Student: The target is a putative ferredoxin from Bdellovibrio, and the site is a largely helical surface with both charged and hydrophobic side chains.

Target sequence: MRTNPLQDSDTAKGINFCFTTYRVCLETLNHVQEQGMRFAQTELASLLQLCADTCDLHARMEMVEADFASQAAELCFQICARTTLECEKFPEDPIVLKCADICRKCAEHCRGMAGMTVRVKSSQMSAARF

Starting antibody Fv: VH: QVQLQESGAEVMKPGASVKISCKATGYSISDFGIEWMKQRPGGGLEYIGEIDLAFDIIYYNEKFKGKATFTADTSSNTAYMQLSSLTSEDSAVYYCARELGLFTYWGQGTTLTVSS VL: DIELTQSPATLSVTPGDSVSLSCRASQSVEFLLHWYQQKSHEPPRLLIKYASILLSGIPSRFSGSGSGTDFTLSINSVETEDFGMYFCGQRYGGLLTFGGGTKLEIK

A model of the two together, with the target as the first chain:
Amino acid sequence: MRTNPLQDSDTAKGINFCFTTYRVCLETLNHVQEQGMRFAQTELASLLQLCADTCDLHARMEMVEADFASQAAELCFQICARTTLECEKFPEDPIVLKCADICRKCAEHCRGMAGMTVRVKSSQMSAARF
Amino acid sequence: QVQLQESGAEVMKPGASVKISCKATGYSISDFGIEWMKQRPGGGLEYIGEIDLAFDIIYYNEKFKGKATFTADTSSNTAYMQLSSLTSEDSAVYYCARELGLFTYWGQGTTLTVSS
Amino acid sequence: DIELTQSPATLSVTPGDSVSLSCRASQSVEFLLHWYQQKSHEPPRLLIKYASILLSGIPSRFSGSGSGTDFTLSINSVETEDFGMYFCGQRYGGLLTFGGGTKLEIK
Repeated sequence: MRTNPLQDSDTAKGINFCFTTYRVCLETLNHVQEQGMRFAQTELASLLQLCADTCDLHARMEMVEADFASQAAELCFQICARTTLECEKFPEDPIVLKCADICRKCAEHCRGMAGMTVRVKSSQMSAARF
Repeated sequence: QVQLQESGAEVMKPGASVKISCKATGYSISDFGIEWMKQRPGGGLEYIGEIDLAFDIIYYNEKFKGKATFTADTSSNTAYMQLSSLTSEDSAVYYCARELGLFTYWGQGTTLTVSS
Repeated sequence: DIELTQSPATLSVTPGDSVSLSCRASQSVEFLLHWYQQKSHEPPRLLIKYASILLSGIPSRFSGSGSGTDFTLSINSVETEDFGMYFCGQRYGGLLTFGGGTKLEIK
């Protein structure tokens, strides 16, 4: 049986974090869209969609040790950071505010993952591709 | 208003264990996690780790693995940190803080003294 | 781990002086750098998040700047309640780390 990156607790926590953020962004997007015109003049809906898509992509790339995972982590960081700041403009909405906190934590973890040295699996990734 | 209330100061002997509590009011610990910090005499701050029930995460800084154990009781809205096999190196002020808030809220600190 | 180096270790000033405190990261943390104030026998208090955003209720004489590896906390016209310890903190790599602190004290 091959070594599973999900057995590395730091890597598995980061991947689970991104999938949780993906879910929360979609739930928050649904909430924002149900509010009608309250958020119509904002970037929030488009950022939530982008953040969800990027978190999903980055998590899947980490799971399979794909090439370009660090670039996806960088993109995930940038979009999650922007989404955090946009959400924080609406502190009176508890759903949006909780989404801000989750996106902030995700951005911080995605940035750390982009810079991390993968232990045994990074040796295999280096040898296997280039 | 968010408040974190820690348990009181402790004086312990080497080899014992201690459990520090952090009771949250103003929010649910199911929604936002709790971080734990150690501050040595001289002011240095060290991150011990976090418990985050919203993400189902318990994370320990490698330095504190085997030393610290986090638990939480959602019915009392209280987080706990147990420190085991105490030595004089564990003498410090221990803080809990809200993990991911728009405001960082800190407990008042729990002073632990470990002496023979 | 990302190390944060604060300088100076101690800064002795007279109220009314303007000061700058430095925080240098061992590798880029982008703008994910936060500043805390700690007065004697109190827990730390968050002053500035994301390098430059003041928290609500923090006096406007405080400001933060920088990105990447070099960050500055500035206090324009120090007041007597500003004396104490100042820490920078970051979680860029998932592990929260703090600088060693700068003590701001009365001359």

Tutor: All the structures and binding effects we discuss are computed, not measured. HC and LC mark the antibody's heavy and light chains, each numbered sequentially, and residues without a prefix are the target's.

Student: Step 1 makes HC E50D and HC L100K. The glutamate forms a salt bridge with K105, and the leucine rests against D101. What happens?

Tutor: The pair is predicted to impair binding severely, and no reliable pose emerges. A shorter acid may miss K105, or the lysine may be repelled by nearby basic residues.

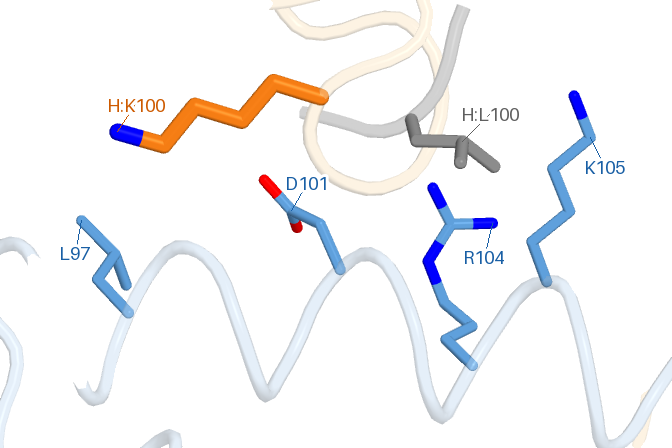
HC L100K is overlaid on the parent's pose near D101, R104 and K105, with the old side chain gray, the new one orange and the target blue. Here and below, any dashes link polar atoms that lie close in one sampled model; the text follows the consensus of the predictions, so the two can differ.

Student: Step 2 combines HC E50S, at that same salt bridge, with LC Y92R, where tyrosine touches and hydrogen-bonds to R111.

Tutor: This is expected to hurt badly. There is no trustworthy pose, but losing an acid beside K105 and adding positive charge beside R111 are both plausible causes.

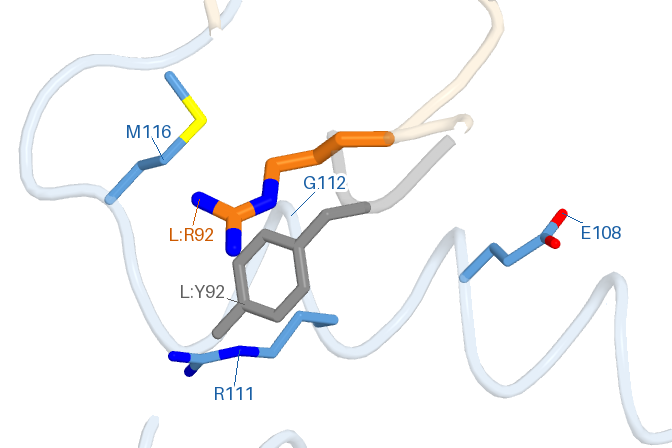
LC Y92R is shown with E108, R111 and G112.

Student: Step 3 tries HC F55Y and HC I58L. The phenylalanine contacts F17, T20, I102 and K105, while the isoleucine has no stable partner.

Tutor: The mutations are predicted to be harmless but bring no gain, so the parent stays. The pose shifts, and tyrosine keeps F17, T20 and I102, apparently doing much the same job.

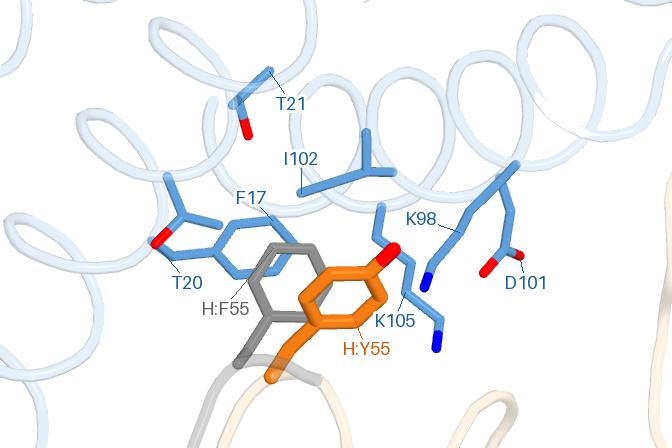
HC F55Y is shown with F17, T20, I102 and K105.

Student: Step 4 brings HC G101R, where glycine makes no lasting contact, and LC Y50F, where tyrosine lies against L85.

Tutor: Together they are predicted to be very harmful, leaving the pose uncertain. Arginine may not fit in glycine's space, though the lost hydroxyl could also matter.

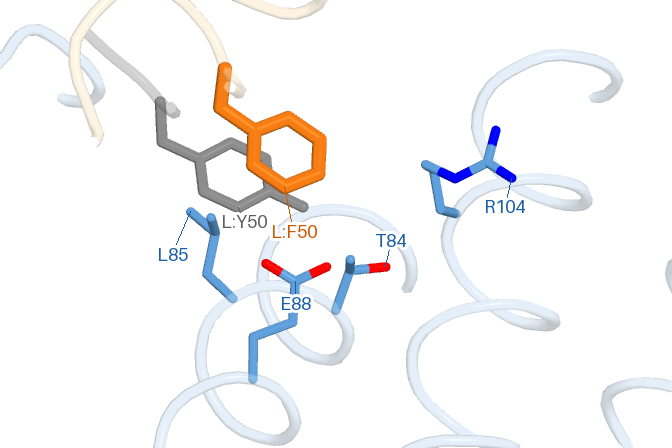
LC Y50F appears beside T84, L85 and E88.

Student: Step 5 makes HC D52E, at another salt bridge to K105, and LC Y92H, at the tyrosine bonded to R111.

Tutor: This is expected to help, and it becomes the parent. In a shifted pose, glutamate keeps the bridge and also packs against K105, despite lying near acidic D101. Histidine meets R111 and G112. The longer acid may reach better, but neither mutation is isolated, and salt bridges from HC E99 to K105 and LC E30 to R111 disappear.

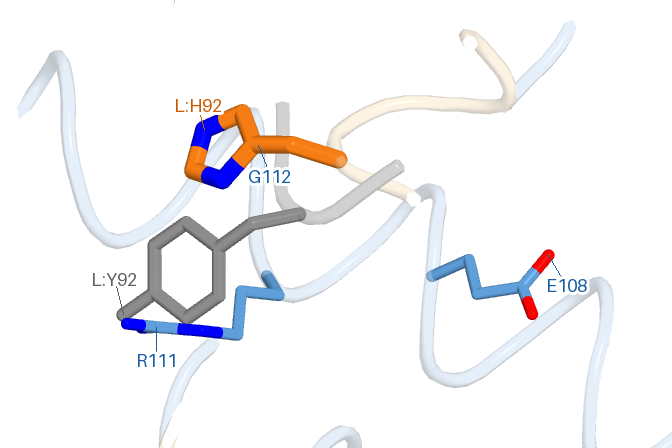
LC Y92H appears with E108, R111 and G112.

Student: Step 6 tries LC S28D and LC F31H. The serine has a backbone hydrogen bond with R111, and the phenylalanine now covers A81 and L85.

Tutor: The predicted effect is neutral, so neither is kept. Aspartate only grazes R111, and histidine has no steady partner. The contacts don't explain why these losses are tolerated.

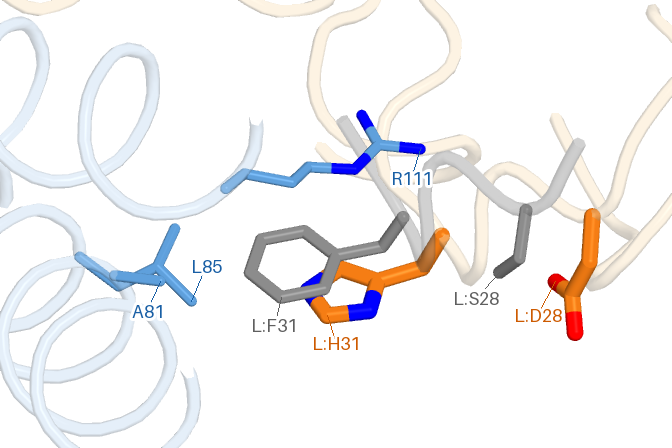
LC F31H and LC S28D are shown with A81, L85 and R111.

Student: Step 7 changes two acids, with HC D31T and HC E52W. They pair with K98 and K105, respectively.

Tutor: That is predicted to impair binding greatly. No dependable pose results, possibly because both lysines lose a partner and tryptophan crowds the site.

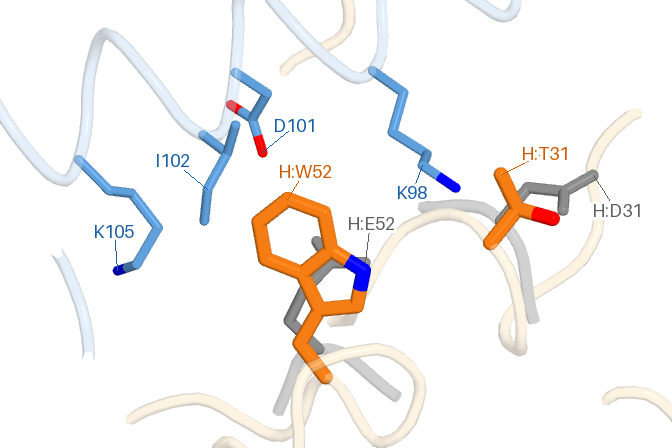
HC E52W and HC D31T are drawn with K98, D101 and K105.

Student: Step 8 trims two isoleucines, through HC I57V and LC I53V. The first touches F17 and K105, and the second just brushes L85.

Tutor: The trimming is expected to hurt. The pose moves, the HC valine meets K13 and F17, and both the LC valine and LC F31 lose L85. Poorer coverage of that hydrophobic residue may contribute.

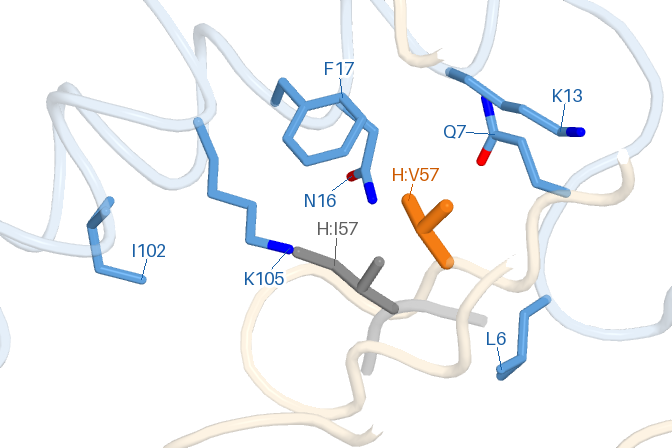
HC I57V is drawn with K13, F17 and K105.

Student: Step 9 makes LC R91Y and LC H92N. Arginine forms a salt bridge with E108, and histidine sits against R111 and G112.

Tutor: This pair is predicted to be harmful. Tyrosine contacts R104 and E108 and makes a backbone hydrogen bond with R111, but asparagine only skims the surface. The new contacts probably fail to repay the lost charge pair and histidine packing.

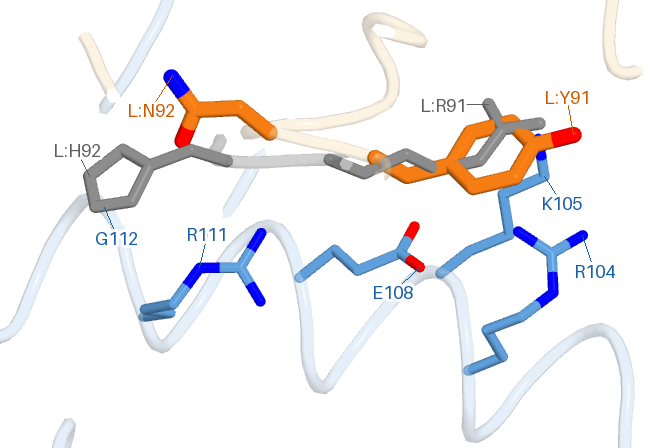
LC R91Y and LC H92N appear with R104, E108 and R111.

Student: Step 10 pairs LC S28F with LC E30S. Serine has its backbone bond with R111, while glutamate touches F77, hydrogen-bonds to Q78 and lies near E74.

Tutor: These are predicted to improve binding, and both carry forward. The new serine keeps F77, and LC F31 joins it there. Phenylalanine at LC 28 finds no stable contact, so relief of repulsion from E74 is a reasonable guess.

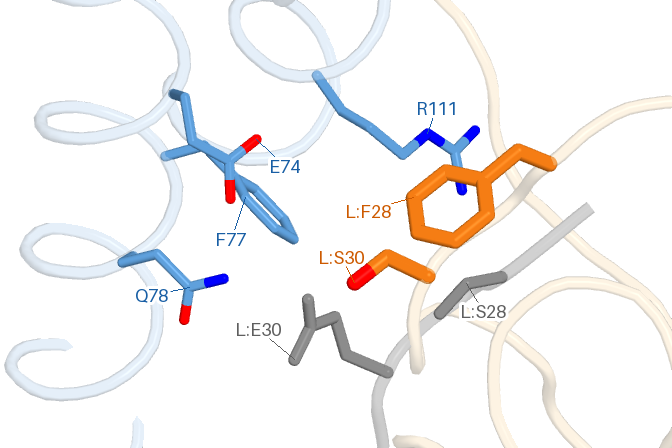
LC E30S and LC S28F are shown with E74, F77, Q78 and R111.

Student: Step 11 combines HC F55Y with HC L102N. The ring now rests on K98 and I102, and leucine scarcely reaches E88.

Tutor: The combination is expected to hurt. Tyrosine contacts T20 and I102 but not K98, which also loses packing from HC D31, and asparagine holds nothing steadily. Looser packing around K98 may be the cost, though either mutation could be responsible.

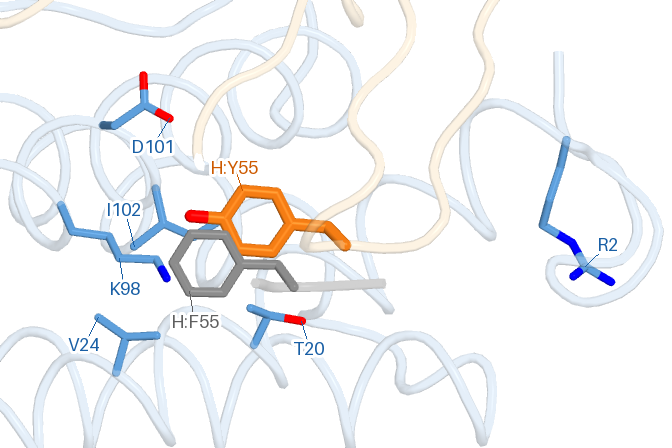
HC F55Y appears with T20, K98 and I102.

Student: Step 12 tries LC L32V and LC Y50F. Leucine touches F77 and R111, and tyrosine touches L85.

Tutor: They are predicted to impair binding. Valine keeps both partners, while phenylalanine meets A81 instead of L85. Both variants containing LC Y50F fare poorly, which suggests a role for the hydroxyl without proving it.

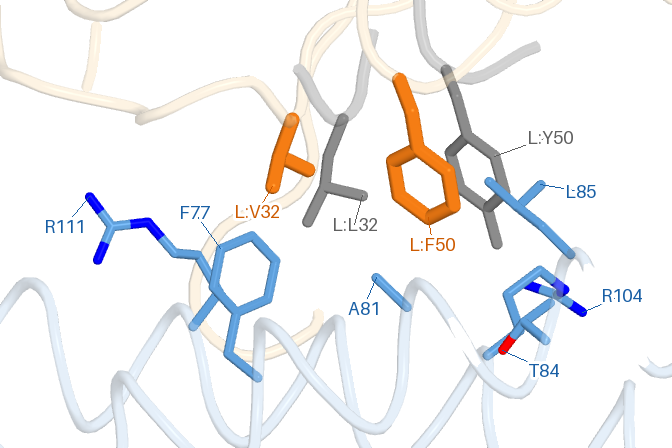
LC Y50F and LC L32V are drawn with F77, A81, L85 and R111.

Student: Step 13 makes HC F32W, at a ring against L97 and K98, and LC L32E, at the leucine on F77 and R111.

Tutor: This is predicted to be very harmful, with no convincing pose. Tryptophan may be too large, and burying a charge against F77 is likely to be costly.

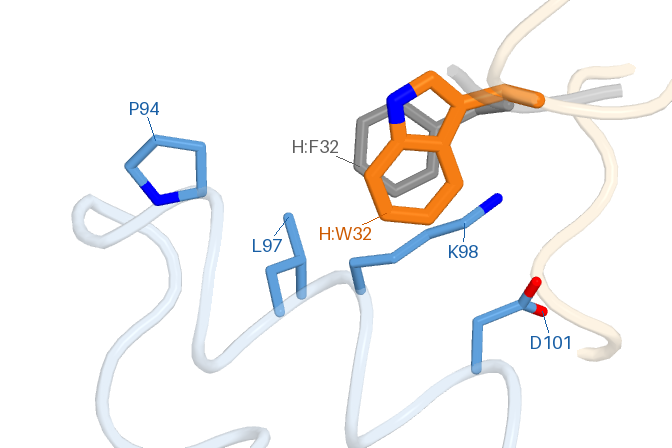
HC F32W is shown with L97, K98 and D101.

Student: Step 14 brings HC L100T and HC G101L. Both old residues lightly touch L97, and glycine also brushes E88.

Tutor: These are expected to hurt a great deal. The new leucine reaches E88, but threonine has no steady contact, and the shifted pose loses packing on K98 and K105. This loop may need glycine's small size or flexibility, which would also fit step 4.

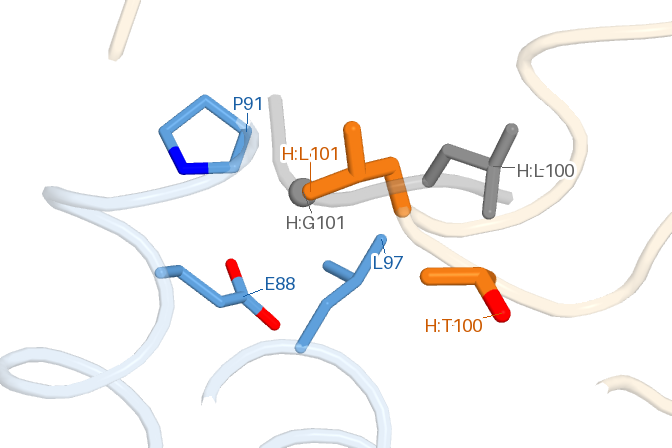
HC G101L and HC L100T appear with E88, P91 and L97.

Student: Step 15 adds two hydroxyls, through HC F32Y and HC F55Y. The first ring contacts L97 and K98, the second K98 and I102.

Tutor: The pair is predicted to be helpful and becomes the parent. HC Y32 lies against K98 and D101. HC Y55 hydrogen-bonds to D101 and also touches F17, K98, I102 and K105. Elsewhere, HC E50 and HC I57 gain H109, while HC D31 trades its K98 salt bridge for a backbone hydrogen bond. Tyrosine seems to suit this partly polar patch, but steps 3 and 11 suggest that any benefit from HC F55Y depends on context.

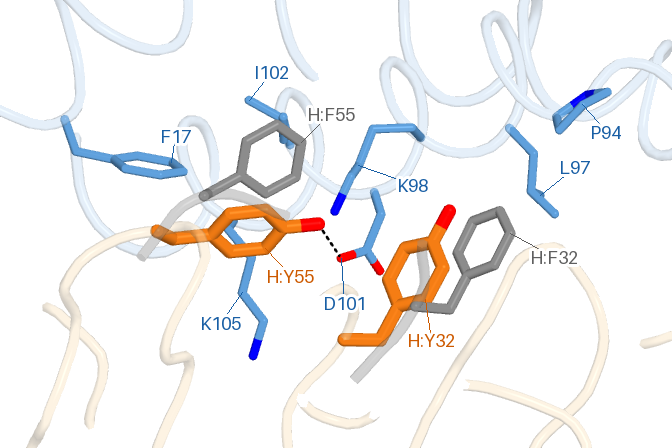
HC F55Y and HC F32Y are shown with F17, K98, D101 and I102.

Student: Step 16 makes HC F103Q and LC F28I. The HC ring has no lasting target contact, and the LC ring only grazes R111.

Tutor: This is predicted to improve binding, so both are kept. Neither new residue steadily touches the target, although HC Y59 gains H109. The effect may be indirect, and the contacts leave its cause unclear.

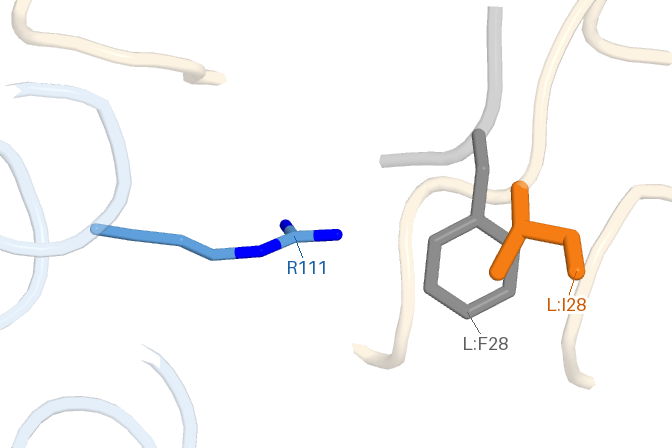
LC F28I is drawn with R111.

Student: Which design comes out best overall?

Tutor: The one from step 16, whose predicted binding is far better than the start's. It carries HC F32Y, HC D52E, HC F55Y and HC F103Q, plus LC S28I, LC E30S and LC Y92H.

Final sequence: VH: QVQLQESGAEVMKPGASVKISCKATGYSISDYGIEWMKQRPGGGLEYIGEIELAYDIIYYNEKFKGKATFTADTSSNTAYMQLSSLTSEDSAVYYCARELGLQTYWGQGTTLTVSS VL: DIELTQSPATLSVTPGDSVSLSCRASQIVSFLLHWYQQKSHEPPRLLIKYASILLSGIPSRFSGSGSGTDFTLSINSVETEDFGMYFCGQRHGGLLTFGGGTKLEIK

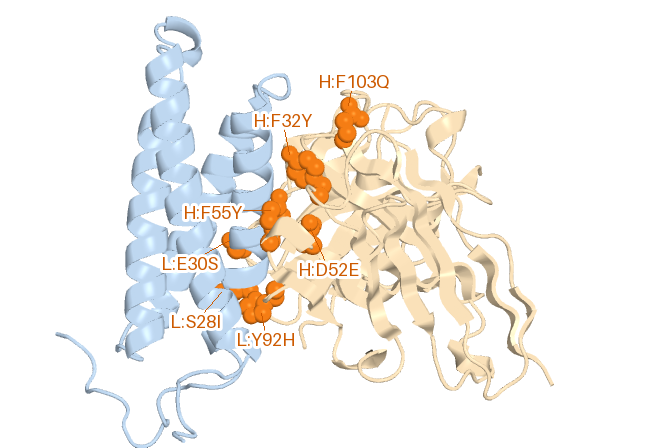
The final complex shows the target in pale blue and the binder in pale orange, with side chains that differ from the start as orange spheres.

Student: So what does this target want from a binder?

Tutor: The predictions favor matched charges: HC E50 and HC E52 for K105, HC E99 for R104, HC R98 for D101, LC R91 for E108 and LC K49 for E88. They favor tyrosines together at HC 32 and HC 55, around K98 and D101. The patch of F77, A81 and L85 suits the aromatic and aliphatic side chains of LC F31, LC L32, LC Y50 and LC I53. A small neutral residue suits LC 30, and histidine at LC 92 fits against R111.

The predictions argue against shortening or removing the acids facing K105, enlarging HC G101, placing charge at LC 32, or giving up LC R91 or the LC Y50 hydroxyl. Because the mutations come in pairs, each single-position preference remains an inference.